# Designing an antibody Fv against bis(5'-nucleosyl)-tetraphosphatase

The target is bis(5'-nucleosyl)-tetraphosphatase [asymmetrical], from Bacteria candidate phyla.

Target sequence (residues written without a prefix): MQYSYGIIPFLKEKSGYNVLLVQHIGGHWSFPKGRMEPQETPLQTAKREVFEETGLTDITVFPNVYFDHYYSFFDREGGLINKRVGFFVGEVYDDTVVLQKAELRNFCWKSVENALRLLTFESDKNILQKAYVHFVKH

Starting Fv (H: for heavy, L: for light, each chain numbered sequentially): VH: EVQLVESGGGLVQPGGSLRLSCAASEFTFSIYGMSWVRQAPGKGLEWVSVIFGNGVTLYADSVKGRFTISRDNSKNTLYLQMNSLRAEDTGVYYCARTRQQVFDYWGQGTLVTVSS VL: DIQMTQSPSSLSASVGDRVTITCQASQDIDDNLNWYQQKPGKAPKLLIFDASELHTGVPSRFSASGSGTDFTFTISSLQPEDIATYYCHQSLNNTHTFGQGTRLEIK

Co-folded model of the target and the binder:
Amino acid sequence: MQYSYGIIPFLKEKSGYNVLLVQHIGGHWSFPKGRMEPQETPLQTAKREVFEETGLTDITVFPNVYFDHYYSFFDREGGLINKRVGFFVGEVYDDTVVLQKAELRNFCWKSVENALRLLTFESDKNILQKAYVHFVKH
Amino acid sequence: EVQLVESGGGLVQPGGSLRLSCAASEFTFSIYGMSWVRQAPGKGLEWVSVIFGNGVTLYADSVKGRFTISRDNSKNTLYLQMNSLRAEDTGVYYCARTRQQVFDYWGQGTLVTVSS
Amino acid sequence: DIQMTQSPSSLSASVGDRVTITCQASQDIDDNLNWYQQKPGKAPKLLIFDASELHTGVPSRFSASGSGTDFTFTISSLQPEDIATYYCHQSLNNTHTFGQGTRLEIK
């Protein structure tokens, strides 16, 4: 089982929120996330990977607001890979992003509506919808 | 509402130095990136540099190693230290608030003239 | 380096005319294209960001569209106060390049 964790970062604007999306070198748009290292918690992984990928700092993370999905695929050698991807929700006020990894080629801040159109995978769209409803309630 | 007021422009000889300031008000300065954008007389706009709220800086290639952008969040002030000035640095220097890579509010500019 | 080519360089039109300005990027910039107005002797003012989004307080006669490399800015019915130079600006991945500008005059 492979584990990846990230944060869905909501940026406070005058009249609402924007969310950070990153584009992978292959063209797909997703949230910032990465693989868990030994002896990390999911939250520790999420915080570290978002910083390492985007340079984003000063994130207020809601540790009890968490969404995941899992899937399986075969690697190039025919081995079965089971993967779990989880996202925490965070709020930021500083929009500084400097991409720090070669596998990422672009980033953007979008309204939830526009982010739903831009996200590549339906699972990420579903997670964003749930995360946003939970985020604005609290 | 948002106000940005540049100062420190003037006449300077090639090779000289000049320090620009931009006083900001009517917004939470520390969470916004701030940029300098310049315009040579009768010419178009050229981005010079940005400093983000967390202190990260980026520069146009034309000014790297000669210009230093900085900010003092306690004074709501942006600075541009310009060294080794050249004639092609002549222009109006605008202070611009930067949000999500866009320049959403601009000051009225300060003129820098680099001439013998 | 991303180059921006703006057309035309200058334009004369009558009050009430539909005005169109174009901007072309040397590479795919998605929707990272913004439009500014600079009236004579004044600082630039943001009109449109993210290719098509109107900035707060901008009149609805201003619009824009495009993605990738080709972008269009339109004034649906030219007003006397729209005399200005208009600039496109690409902002992909913390880079910044302005077009050369389009000077708009009233006939």

All structures and binding outcomes here are computed predictions, not measurements.

## Round 1

The swaps are H:G53R, H:R99D and L:D50Y. H:G53 grazes D94 and T96. H:R99 rests on L11, pairs with E13 and hydrogen-bonds to the K12 and Y93 backbones, while L:D50 pairs with K110.

With this variant, predicted affinity falls far below the starting design's, and no reliable pose emerges. Charge is a likely cause: aspartate would face acidic E13, and tyrosine cannot form a salt bridge with K110.

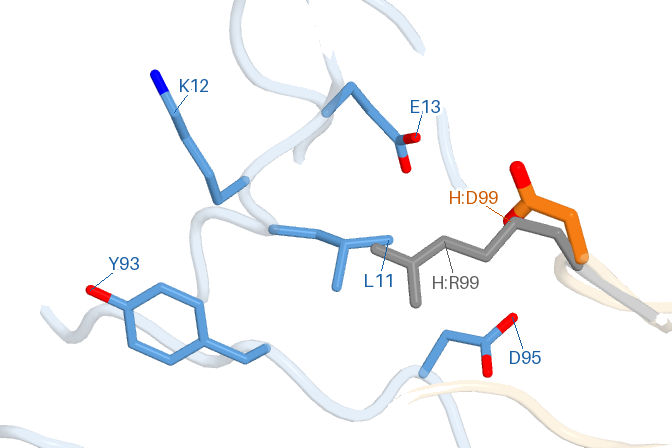
H:R99D laid onto the earlier pose, with the old side chain gray, the new one orange, and target residues L11, K12, E13, Y93 and D95 blue. Here and below, any dashes link polar atoms that lie close in one sampled model; the text follows the consensus of the predictions, so the two can differ.

## Round 2

H:F52Y adds a hydroxyl to the ring lying against T96.

If we introduce it, we can expect much looser binding. The Fv can no longer be placed with confidence. The hydroxyl may lack room or a hydrogen-bond partner, though there are no contacts to check that against.

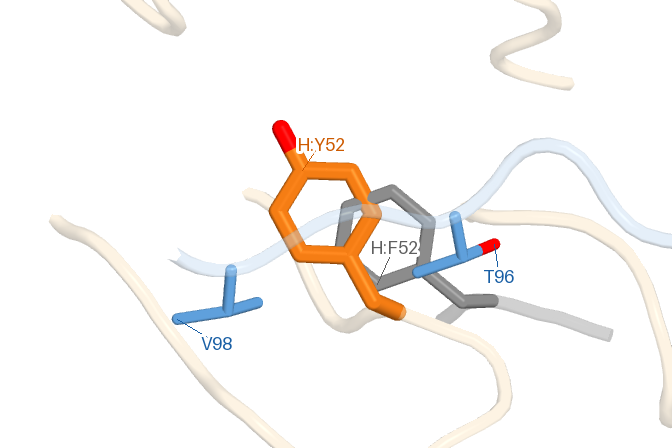
H:F52Y beside target residues T96 and V98.

## Round 3

Here H:F52Y comes with H:I31V and H:V56I. H:F52 sits on T96, H:I31 leans on Y93, and H:V56 just reaches V98.

On this prediction, the trio would make binding much weaker, again without a dependable pose. The tyrosine alone could explain that, so we learn only that the two conservative aliphatic swaps do not rescue it.

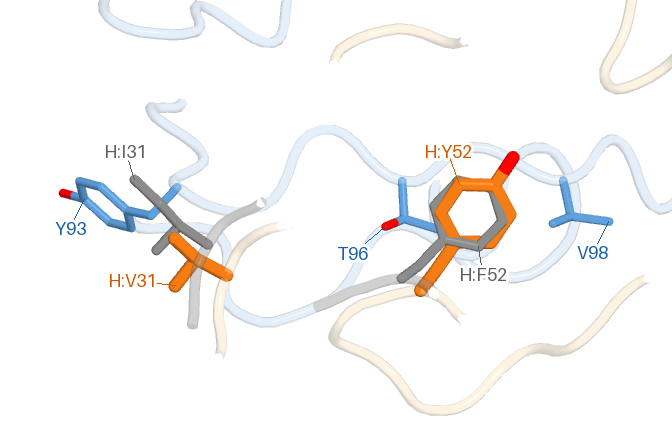
H:I31V and H:F52Y with target residues Y93, T96 and V98.

## Round 4

Next are H:F52I, H:G53S and L:N93S. H:F52 contacts T96, H:G53 skims D94 and T96, and L:N93 hydrogen-bonds to the R105 backbone.

Modelled affinity drops steeply against the best design so far, and the binding mode is uncertain. Branched isoleucine may fit T96 poorly, or L:S93 may be too short to reach the backbone.

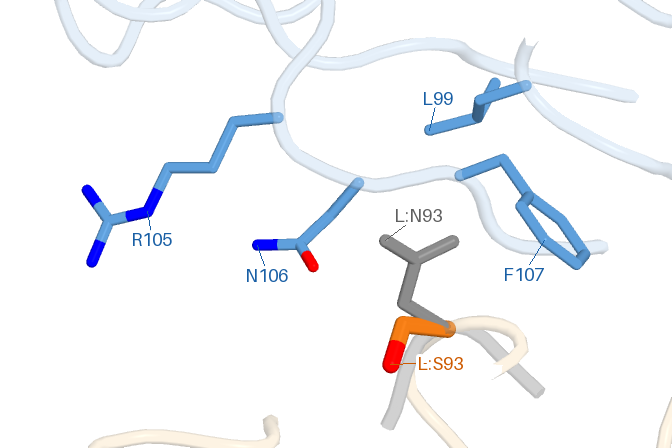
L:N93S near target residues L99, R105, N106 and F107.

## Round 5

H:Q101D changes a residue lying against F107, and L:N93Q lengthens the amide bonded to the R105 backbone.

With both in place, we can expect far looser binding. No convincing complex forms in the model. A carboxylate could be costly to bury against F107, and the longer amide could overshoot its partner.

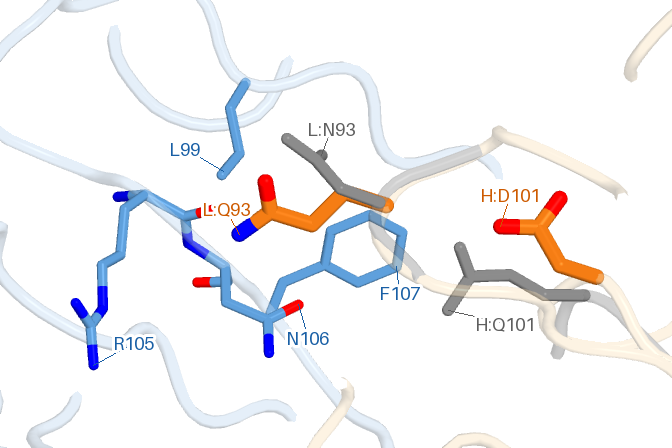
L:N93Q and H:Q101D laid onto the earlier pose, with target residues L99, R105, N106 and F107.

## Round 6

L:L92F puts an aromatic ring where leucine only brushes N106.

The prediction is that binding would become much weaker, with no trustworthy pose. The ring may be hard to accommodate in this version of the interface, but no contacts are available to explain it.

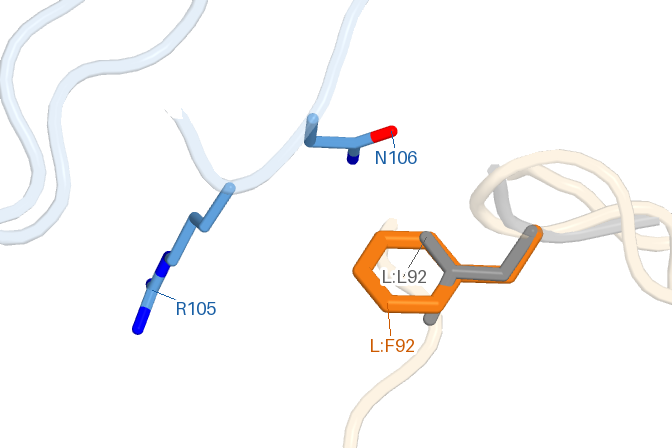
L:L92F laid onto the earlier pose beside target residues R105 and N106.

## Round 7

This round combines H:G53S, H:T98E and L:D31G. H:G53 lightly touches D94 and T96, H:T98 has no stable target contact, and L:D31 forms a salt bridge with K110.

The variant's computed affinity is sharply reduced, and its placement is unresolved. Glycine gives up the salt bridge, and glutamate might disturb the base of CDR-H3, but the effects cannot be separated. We stay with the starting design.

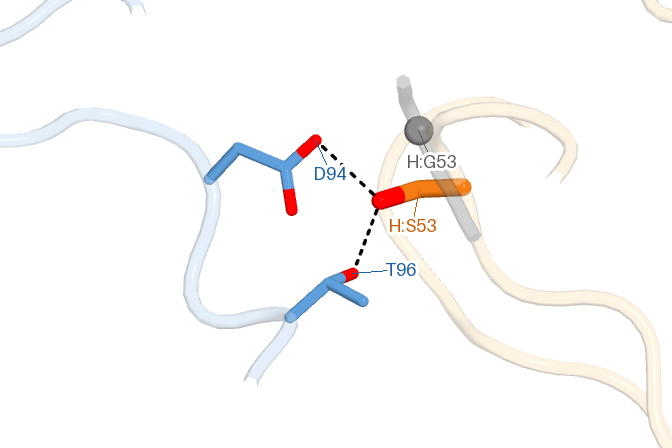
H:G53S next to target residues D94 and T96.

## Round 8

The swaps are H:Q100L and L:D31T. H:Q100 nestles among L11, D95 and W109, hydrogen-bonds to E13 and N18, and has a backbone hydrogen bond to D95. L:D31 pairs with K110.

If we introduce both, the model gives tighter binding, making this the best design so far.

H:L100 keeps the backbone bond and the packing against D95 and W109, while L:T31 hydrogen-bonds to K110. H:R99 gains a salt bridge with D95 but loses its bond to K12, and L:D30 loses its bond to N106. Leucine plausibly suits the nonpolar surface of W109 while threonine preserves a partner for the lysine. Either could drive the gain.

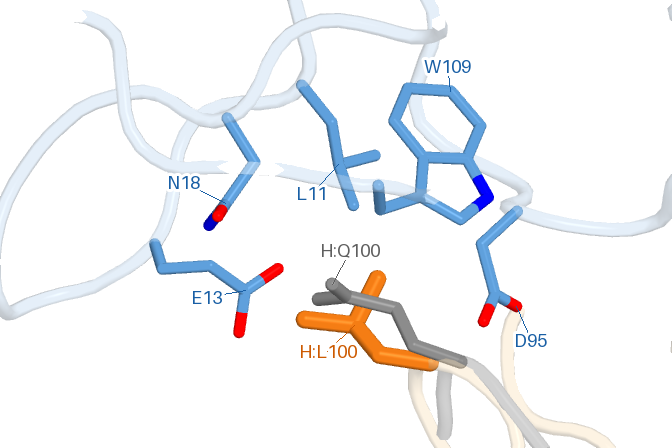
H:Q100L among target residues L11, E13, N18, D95 and W109.

## Round 9

H:L58F changes a CDR-H2 residue with no consistent target contact.

On this prediction, it would make binding stronger, so it is carried forward.

The ring just reaches V97 and V98. Elsewhere, H:L100 meets N18, L:D30 meets L118 and L:N32 bonds to K110, while H:N54 loses its backbone bond to D94. The larger hydrophobe probably helps cover the valines, though the touch is so light that some benefit may be indirect.

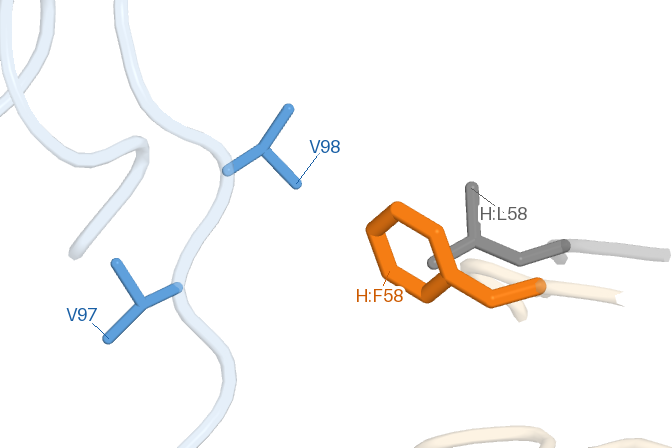
H:L58F beside target residues V97 and V98.

## Round 10

Now come H:R99P and L:N32V. H:R99 lies against L11, forms salt bridges with E13 and D95, and bonds to the Y93 backbone. L:N32 hydrogen-bonds to K110.

Predicted affinity for this variant is far below that of the best design so far. The Fv adopts a different pose, with H:P99 against T57 and L:V32 grazing L43 and K47. Neither new side chain can make the old polar bonds, which probably helped hold the Fv at its site.

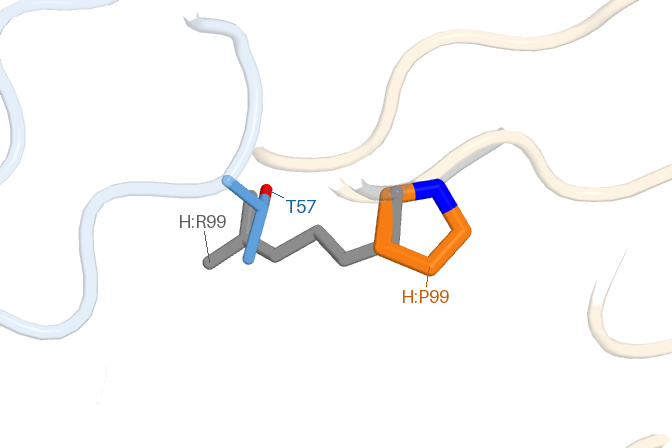
H:R99P near target residue T57, with the old binder laid onto the new pose.

## Round 11

H:F52M and L:L92I replace residues that rest on T96 and N106, respectively.

If we make these swaps, we should expect looser binding, and neither is kept. H:M52 contacts D95 and T96, L:I92 stays on N106, and H:L100 picks up E13. These contacts do not explain the decline, although flexible methionine or beta-branched isoleucine might fit less snugly.

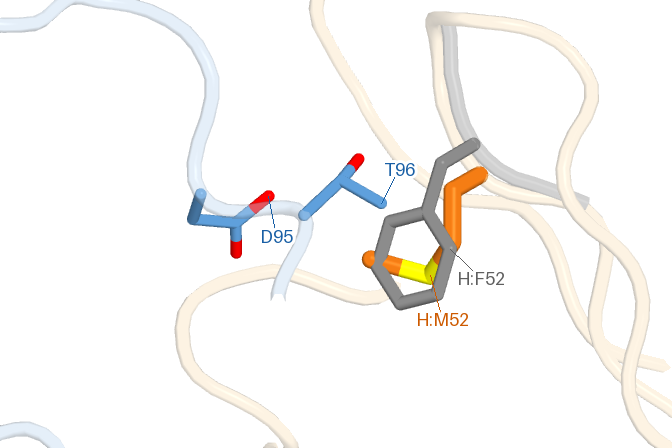
H:F52M with target residues D95 and T96.

## Round 12

The swaps are L:N32Q and L:N94Y. L:N32 bonds to K110, while L:N94 bonds to the V97 backbone and leans on F107.

According to the model, the pair would make binding much weaker, so both asparagines stay.

Yet both hydrogen bonds survive, and packing is added: L:Q32 on C108, L:Y94 on V97 and H:L100 on E13. The contacts offer no clear cause. Strain from the larger side chains is one possibility.

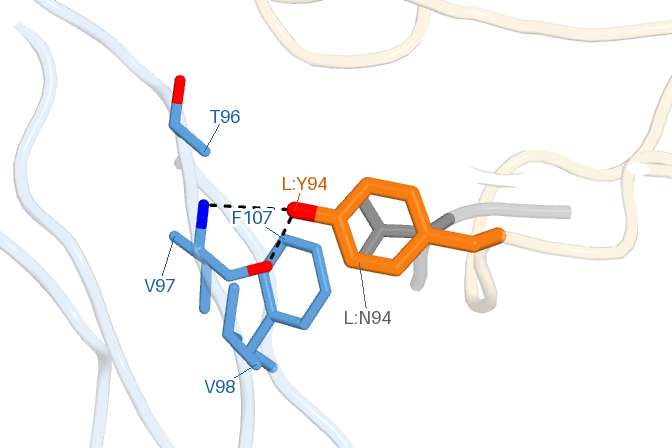
L:N94Y with target residues T96, V97, V98 and F107.

## Round 13

This round brings H:I31K, H:V56P and H:V102R. H:I31 now only skims Y93, H:V56 sits on T96 and V98, and H:V102 makes no lasting target contact.

Predicted affinity rises, and this variant becomes the best design so far.

H:K31 settles against Y93, H:P56 keeps both of valine's contacts, and H:R102 still has no steady partner. H:Q101 gains a bond to the F107 backbone and contact with C108, while H:L100 trades packing on D95 for E13. Proline may stiffen CDR-H2, and the added positive charge may suit the acidic E13, D94 and D95. No single swap can be credited.

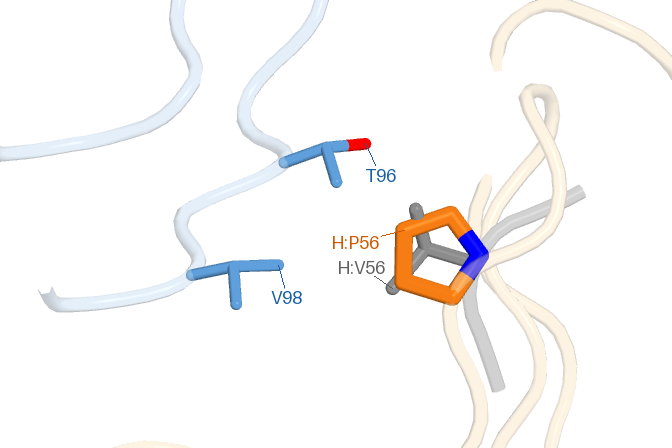
H:V56P beside target residues T96 and V98.

## Round 14

H:F52Q and H:G53L alter two neighbours at T96, which the phenylalanine presses against and the glycine hardly reaches.

With both introduced, we can expect roughly steady binding, and the best design so far stands.

H:Q52 stays on T96, and H:L53 reaches Y93 and D94. H:K31 and H:R99 gain interactions with Y93, and H:N54 bonds to D94. However, H:L100 leaves N18, and H:Q101 loses its F107 bond and C108 contact. The gains and losses seem to cancel, and in this setting H:52 need not be aromatic.

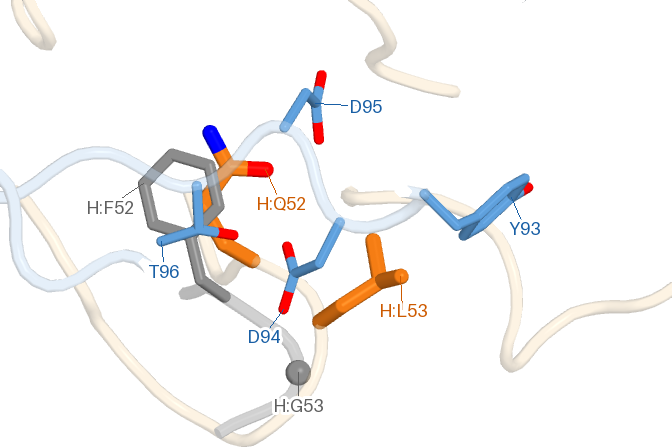
H:G53L and H:F52Q with target residues Y93, D94, D95 and T96.

## Round 15

The swaps are H:G53N, L:A51V and L:L92F. H:G53 grazes T96, L:A51 has no regular target contact, and L:L92 lies against N106.

On this prediction, they would make binding stronger, and all three are kept.

L:F92 spans R105 and N106, whereas H:N53 and L:V51 have no steady target partners. L:D30 gains packing and a hydrogen bond with W29 while losing a salt bridge with K110. H:L100 regains D95 packing but leaves N18, and H:R99 stops packing against E13, though their salt bridge remains.

The broader ring plausibly helps, yet alone it was strongly disfavored in round 6. Earlier swaps or its two companions may have changed how it fits, or the companions may supply the gain.

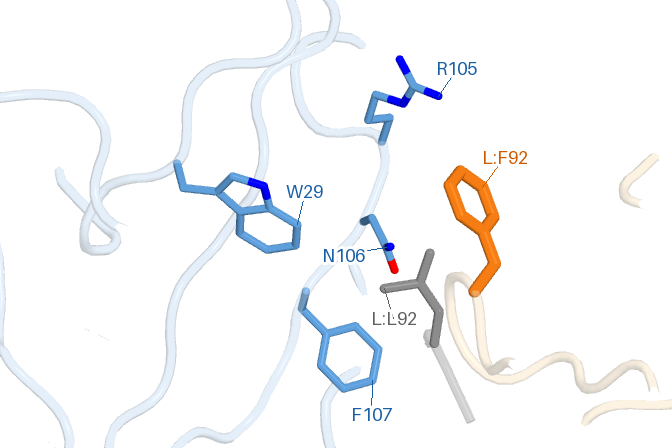
L:L92F with target residues W29, R105, N106 and F107.

## What this target wants from a binder

The round 15 design is the best overall, with a confidently modelled interface and far stronger predicted binding than the start. It carries H:I31K, H:G53N, H:V56P, H:L58F, H:Q100L, H:V102R, L:D31T, L:A51V and L:L92F.

Final sequence: VH: EVQLVESGGGLVQPGGSLRLSCAASEFTFSKYGMSWVRQAPGKGLEWVSVIFNNGPTFYADSVKGRFTISRDNSKNTLYLQMNSLRAEDTGVYYCARTRLQRFDYWGQGTLVTVSS VL: DIQMTQSPSSLSASVGDRVTITCQASQDIDTNLNWYQQKPGKAPKLLIFDVSELHTGVPSRFSASGSGTDFTFTISSLQPEDIATYYCHQSFNNTHTFGQGTRLEIK

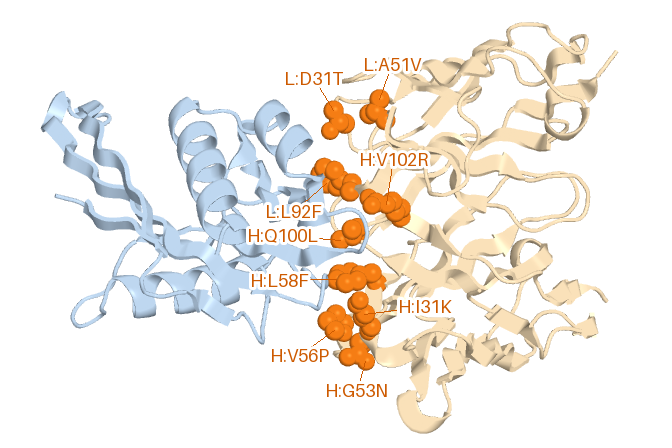
The whole final complex, with the target pale blue, the binder pale orange, and side chains that differ from the start as orange spheres.

In CDR-H3, the predictions favor arginine at H:99 for E13 and D95, leucine at H:100 against L11 and W109, and glutamine at H:101 for the F107 and W109 backbones. In CDR-H2, they favor nonpolar rings, with H:F52 on T96 and H:P56 and H:F58 on V98. H:L58F is the only gain shown by a lone swap.

On the light chain, they favor polar and acidic partners around K110, supplied by L:T31, L:N32 and L:D50. Acidic L:D30 and L:E53 add hydrogen bonds to W29 and N114. Compact asparagines at L:93 and L:94 bond to N106 and V97, and phenylalanine at L:92 covers R105 and N106, although its value depends on the surrounding sequence.

The predictions argue directly against tyrosine at H:52. From combined swaps, they also caution against removing the H:R99 charge, stripping polar partners from K110, placing an acid against F107, and enlarging L:N32 and L:N94 together, even when that adds contacts.